# Shaping a minibinder against a Hyphomonadaceae ferredoxin

The binder covered a surface of a Hyphomonadaceae ferredoxin made of one helix, neighbouring strands and their loops, where hydrophobic side chains lay among charged ones. All structures and binding effects here were computed, and none of these binders was made or assayed.

Target sequence: MAYRIHIHRRSTHWAKPSEGNITLDEVKALALKYPYLDFVEREERVGIGQCCGGKVCWTDDNILMGFQFAEGQLTADYVDDETVCRALYLAGLLKAKVQGDEGEFYRAGADGVEHYKS

Starting binder, 65 residues: QDYFESLLDVPIAMKENGVISEEEFEELERHPNFLFRKWRAMLSHPERGRRLRRVLRRAARRRRQ

Predicted starting complex, target first:
């Protein structure tokens, strides 16, 4: 499956990191502030004992439904309408945008979750 | 186009207009899947869906100024 959605602060999810980052500290802070959110750290062998990333997920969800933090963005591999709603929730907390791999952005409209082109 | 800047504005508008109870609001606030399922179910209902759309369109316009 190649289609993903991204939570980011850039003009588009493939823009240079210098346009803006969600920080790892901000993501960890969400899990500390909200008891229904977890940040599940994934050890990366960049250096001994260093954790470089992980997933944000709801405590009652399977980790596969989580959002992987990398390069200043959160990304979901499994995408359905409910995943988009979870993404919009996190994006609201992070003051970020939700964008799919085809370039469409997502938002909450009066008729449900919708997408648009910037 | 009528939209919300935050997903959480949707259940807030629903609660303020009596569409959901305070208890339902607290549940929906914690996990957006419950919000999506509730929203989808109401939108599929002929009468409740029309009412909900009117409530949300009015709320979205007010929040945009």
């Amino acid at each position: 499956m190649a289609y993903r959605i991204h939570i980011h602060r850039r003009s588009t999810h493939w823009a240079k990191p210098s346009e803006g980052n969600i920080t790892l500290d901000e993501v960890k802070a969400l899990a500390l502030k909200y008891p229904y959110l977890d940040f599940v750290e994934r050890e990366e062998r960049v250096g001994i004992g260093q954790c470089c990333g992980g997933k944000v997920c709801w405590t009652d969800d399977n980790i596969l439904m989580g959002f992987q933090f990398a390069e200043g963005q959160l990304t979901a591999d499994y995408v359905d309408d409910e995943t988009v709603c979870r993404a919009l929730y996190l994006a609201g907390l992070l003051k970020a945008k939700v964008q799919g791999d085809e370039g469409e952005f997502y938002r909450a409209g009066a008729d449900g979750v919708e997408h648009y082109k910037s | 186009q009528d939209y919300f800047e935050s997903l959480l504005d949707v259940p807030i508008a629903m609660k303020e207009n009596g569409v959901i109870s305070e208890e339902e609001f607290e549940e929906l606030e914690r996990h957006p899947n419950f919000l999506f399922r509730k929203w989808r179910a109401m939108l599929s209902h002929p009468e409740r869906g029309r009412r909900l759309r009117r409530v949300l369109r009015r709320a979205a316009r007010r929040r945009r100024q």

At the start, binder L7, L8, P32 and F36 lay against the target helix around C85 and Y89. The binder's N-terminal loop met the target strand at R107 and A108, and its fourth helix reached the target loop at A110 and D111. Each variant was made from, and compared with, the current lead, initially this starting design. All swaps were in the binder.

## 1. D2→E/E29→Q/N33→D

Predicted affinity was lower with D2→E/E29→Q/N33→D. D33 formed a salt bridge with target R86 in place of a hydrogen bond, but sat against acidic target E82. Position 29 lost its backbone hydrogen bond to target Y89, and binder H31 let go of target W58, D61 and R86. No single swap could be blamed.

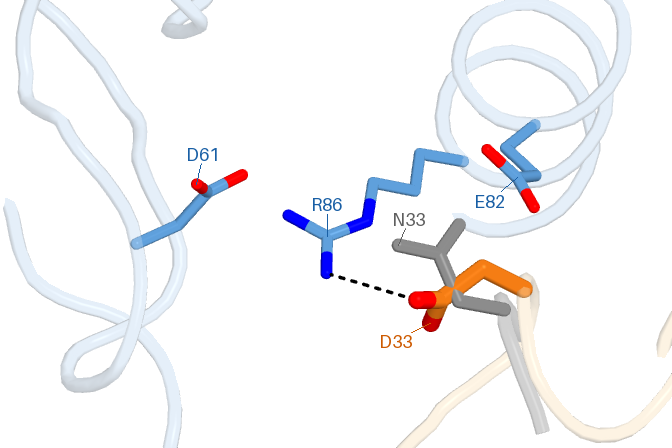
N33→D beside target D61, E82 and R86, with the old side chain gray, the new one orange and target residues blue. Only one of the repeated predictions is pictured each time, with dashes for its possible hydrogen bonds; the text goes by what most predictions agree on, which may be fewer bonds.

## 2. L8→F/R53→Y/R57→Q

L8→F/R53→Y/R57→Q was computed to be strongly unfavorable, and the binder could not be placed reliably. L8 had touched target Y89, and both arginines had formed salt bridges with target D111. Removing two complementary charges was a plausible cause, though not an isolated one.

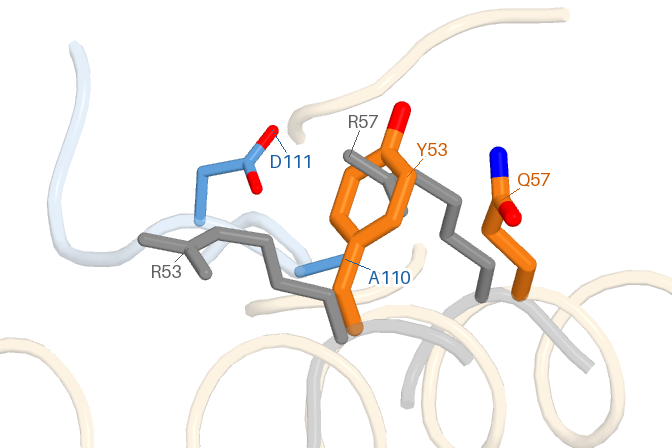
R53→Y/R57→Q laid onto the earlier pose, near target A110 and D111.

## 3. P32→M

P32→M was expected to give a much weaker binder. The proline, at the start of the third helix, had nestled among target W58, C85, R86 and Y89. No trustworthy complex emerged with methionine, suggesting that a long, flexible chain could not replace the compact ring.

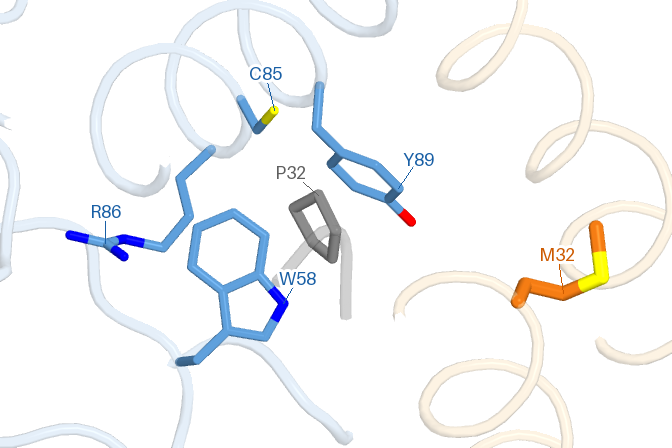
P32→M overlaid on the earlier pose, among target W58, C85, R86 and Y89.

## 4. L7→G

With L7→G, predicted affinity was far lower, and the binding mode became uncertain. Leucine in the first helix had covered target C85, L88 and Y89. Glycine offered no side chain for that hydrophobic patch and may also have loosened the helix.

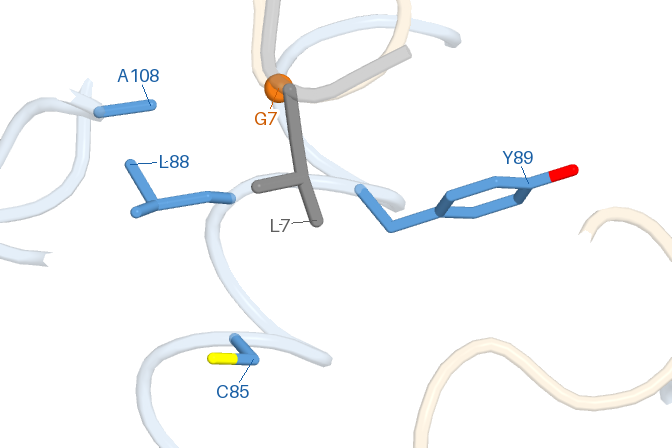
L7→G facing target C85, L88, Y89 and A108.

## 5. Y3→Q/P32→W/R37→H

The combination Y3→Q/P32→W/R37→H was computed to be highly unfavorable and yielded no dependable structure. Y3 had rested on target R107, and R37 had paired with target E82. Bulky tryptophan probably fitted the proline's niche poorly, although all three swaps could have contributed.

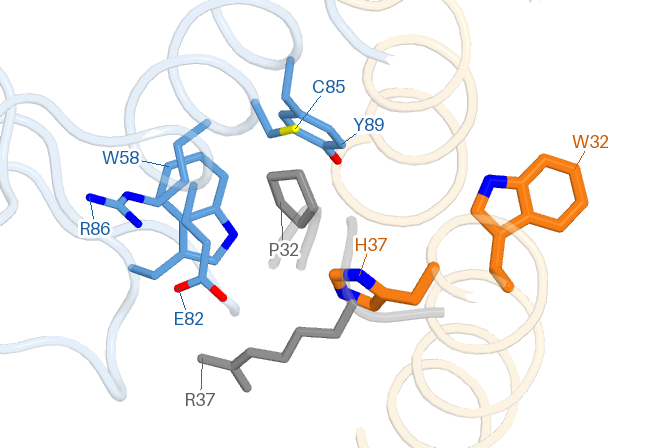
P32→W/R37→H laid onto the earlier pose, with target W58, E82, C85, R86 and Y89.

## 6. H31→D

H31→D lowered predicted affinity. Histidine, in the loop before the third helix, had leaned on target W58 and R86 and hydrogen-bonded to target D61. Aspartate kept no lasting contact, perhaps because the acidic target loop repelled it, and binder R30 lost its backbone hydrogen bond to target W58.

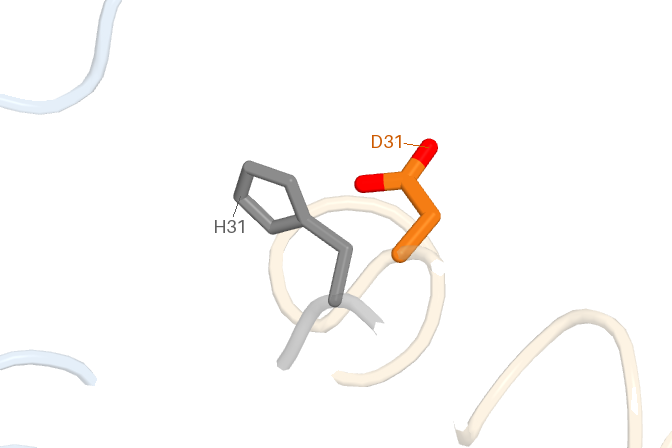
H31→D with the old binder laid onto the new pose and no target residue near enough to draw.

## 7. Q1→N

Q1→N left predicted affinity about the same, and the current lead stayed. Both amides only grazed target R107, so shortening this terminal side chain apparently disturbed little.

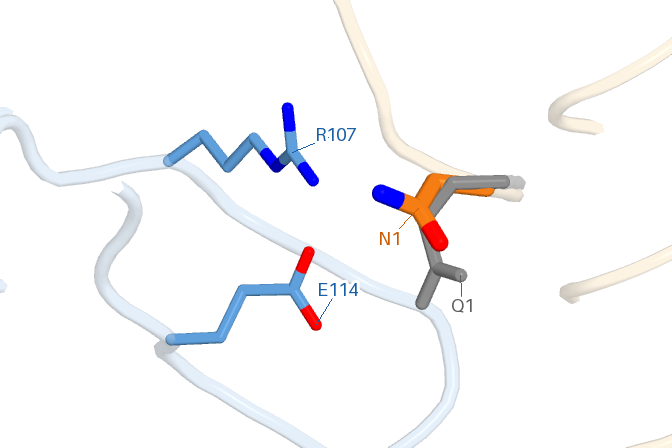
Q1→N near target R107 and E114.

## 8. L8→Y

A weaker binder was expected from L8→Y. Tyrosine kept leucine's contact with target Y89 and added target G92, but binder H31 lost its hold on target W58, D61 and R86. The larger ring may have shifted the binder at that loop's expense.

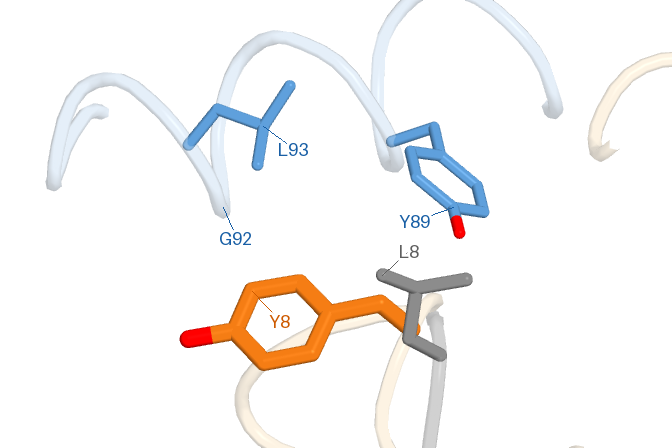
L8→Y beside target Y89, G92 and L93.

## 9. F4→Y/E29→Q/R57→K

For F4→Y/E29→Q/R57→K, predicted affinity was far lower, with no reliable placement on the target. F4 had made a backbone hydrogen bond with target A108, E29 another with target Y89, and R57 a salt bridge with target D111. Those contacts did not explain so large a loss from conservative swaps.

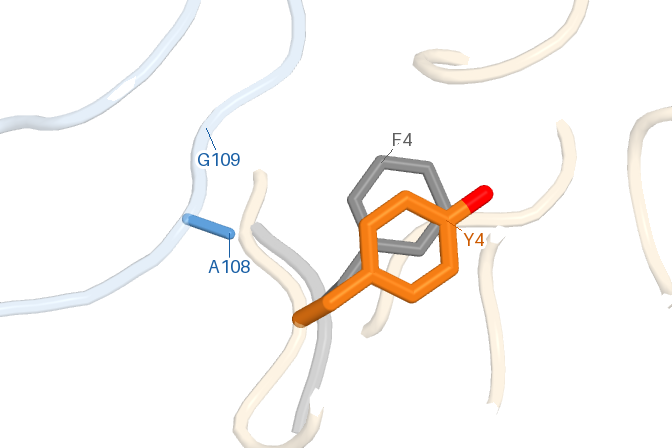
F4→Y next to target A108 and G109.

## 10. H31→N/L35→F/R62→K

H31→N/L35→F/R62→K was computed to be favorable and became the current lead. N31 exchanged histidine's contacts for packing against target Y36 and hydrogen bonds to target W58 and D60. Binder P32 also reached target Y36, and binder N33 gained target W58 and D60, while binder R30 lost its contacts and binder L7 left target Y89.

Neither position 35 nor 62 steadily touched the target. The small, neutral amide at 31 was therefore the likeliest contributor, although it was never tried alone.

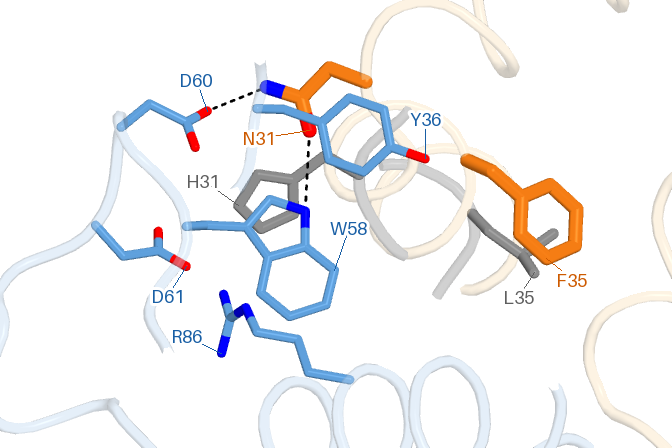
H31→N/L35→F with target Y36, W58, D60, D61 and R86.

## 11. N33→D

On its own, N33→D gave lower predicted affinity. Asparagine in the third helix had hydrogen-bonded to target D60, D61 and R86. Aspartate bonded to target W58 and formed a salt bridge with target R86, but brought its charge close to target E82, and binder N31 and R37 lost their links to target D60. This acidic pocket seemed to prefer an amide, which can donate hydrogen bonds.

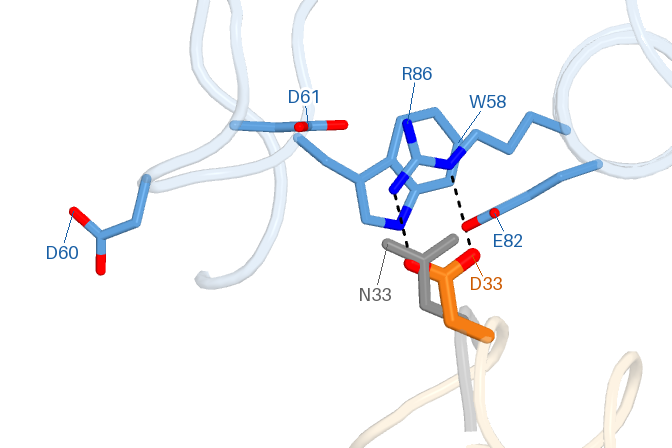
N33→D among target W58, D60, D61, E82 and R86.

## 12. E29→Q

On its own, E29→Q gave higher predicted affinity, and it was carried into the current lead. Both residues, in the second helix, merely brushed target Y36, so direct contacts did not explain the gain. Removing a negative charge may have eased the approach to the target's acidic groups.

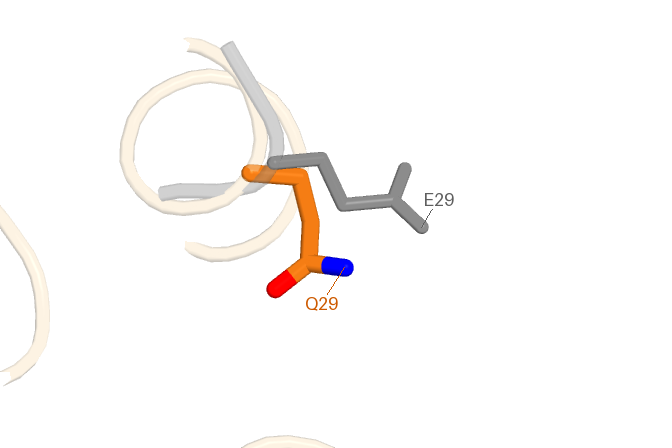
E29→Q, with no target residue close enough to draw.

## 13. D2→G/L7→W/L43→R

D2→G/L7→W/L43→R was expected to be a much weaker binder. Position 2 lost its backbone hydrogen bond to target A110, W7 added target Y89 to leucine's contacts, and position 43 left target D111 for a salt bridge with target D81. Meanwhile binder N31 lost target Y36, W58 and D60. The new contacts apparently could not repay these losses.

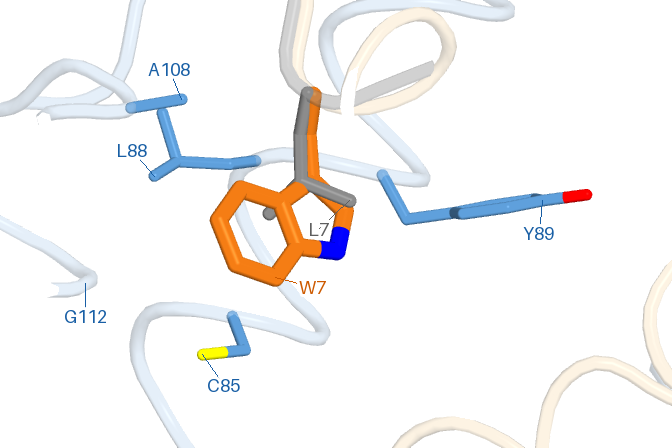
L7→W against target C85, L88, Y89, A108 and G112.

## 14. Y3→S/F4→V/N31→V

Predicted affinity was sharply lower with Y3→S/F4→V/N31→V, and no convincing bound arrangement was found. The swaps removed aromatic residues that had lain on target R107 and A108, along with the amide that bonded to target W58 and D60. Their separate costs remained unknown.

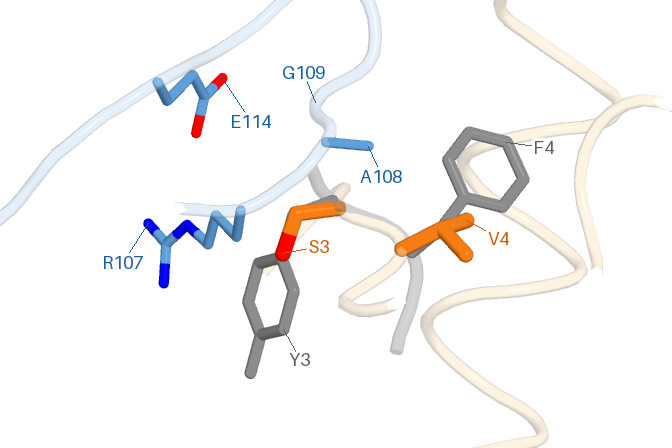
Y3→S/F4→V near target R107, A108, G109 and E114.

## 15. F36→V

The swap F36→V was computed to be unfavorable. Phenylalanine in the third helix had spanned target C85, R86 and Y89, whereas valine touched target E82 and C85. Binder L7 moved from target C85 to Y89, and binder N31 lost target Y36 and W58. Valine was probably too short to fill the space.

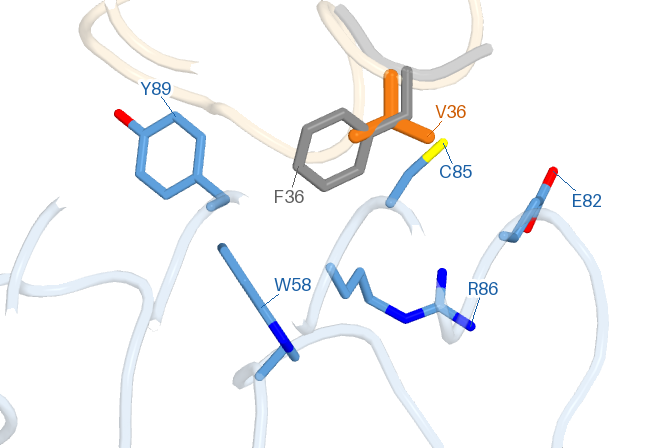
F36→V with target W58, E82, C85, R86 and Y89.

## 16. L8→Y

Applied to the current lead, L8→Y again lowered predicted affinity. Tyrosine retained target Y89 and G92 and hydrogen-bonded to the backbone of target Y89 and L93. However, binder D2, L7 and R40 lost contacts with target A110, A108 and E82, respectively. As in variant 8, a local gain seemed to cost fit elsewhere.

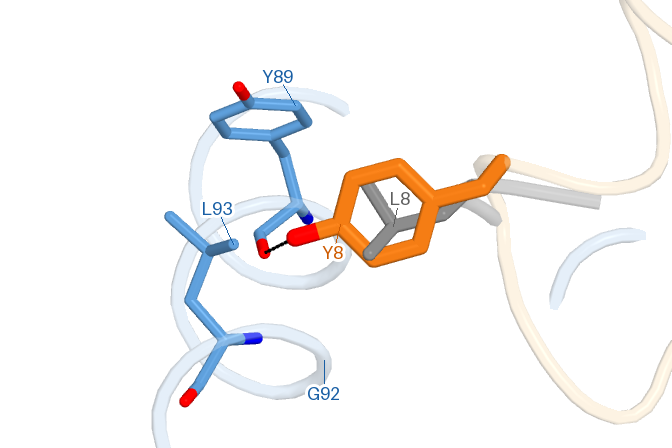
L8→Y alongside target Y89, G92 and L93.

## 17. Y3→K/F4→Y/L7→I

Y3→K/F4→Y/L7→I was computed to be roughly neutral and was not kept. K3 still lay against target R107 despite their like charges. Y4 preserved the backbone bond to target A108 while its packing moved to target G109, and I7 kept target C85, L88 and A108 and added Y89. Together with variant 12, this cast suspicion on R57→K in variant 9, without proving it responsible.

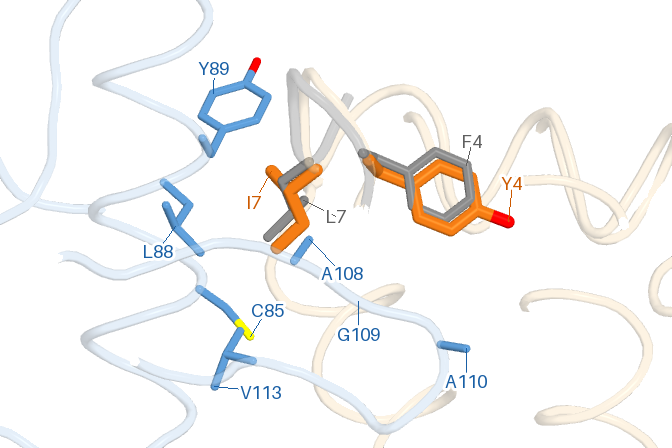
L7→I/F4→Y with target C85, L88, Y89, A108, G109, A110 and V113.

## 18. R53→N

R53→N was expected to make a weaker binder. Arginine in the fourth helix had both packed against target D111 and formed a salt bridge with it. Asparagine offered only a hydrogen bond, suggesting that charge and reach mattered here.

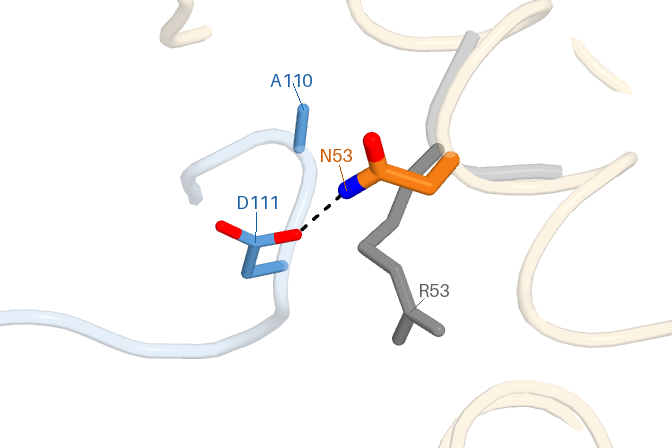
R53→N near target A110 and D111.

## The final design

The best design overall was variant 12, carrying E29→Q/H31→N/L35→F/R62→K. Its predicted affinity was far higher than the starting design's, and its interface was modelled with confidence.

Final binder: QDYFESLLDVPIAMKENGVISEEEFEELQRNPNFFFRKWRAMLSHPERGRRLRRVLRRAARKRRQ

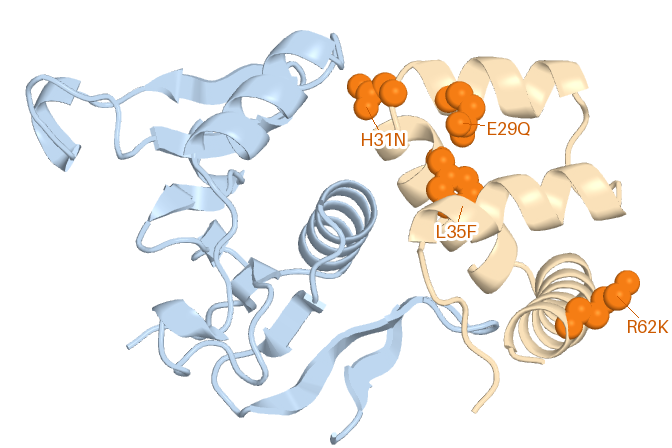
The final complex, with the target pale blue, the binder pale orange and side chains changed from the start as orange spheres.

## What this target wants from a binder

The predictions favored closely sized hydrophobic residues over the target helix: leucine at binder position 7 (isoleucine was tolerated in one combination), leucine at 8, proline at 32 and phenylalanine at 36. Beside them, they favored asparagines at binder 31 and 33, which together hydrogen-bonded to target W58, D60, D61 and R86, and glutamine over glutamate at binder 29.

In the final model, binder R37 paired with target D60, D61 and E82, binder R40 with target E82, and binder R53 and R57 with target D111. Of these arginines, only R53 was probed alone. An aromatic residue at binder 4 held target A108 through a backbone hydrogen bond.

The predictions argued against aspartate at binder 31 or 33, replacing P32, glycine at 7, valine at 36, an aromatic ring at 8 and losing the arginine at 53. Added local contacts were a poor guide to predicted affinity when they displaced hydrogen bonds elsewhere.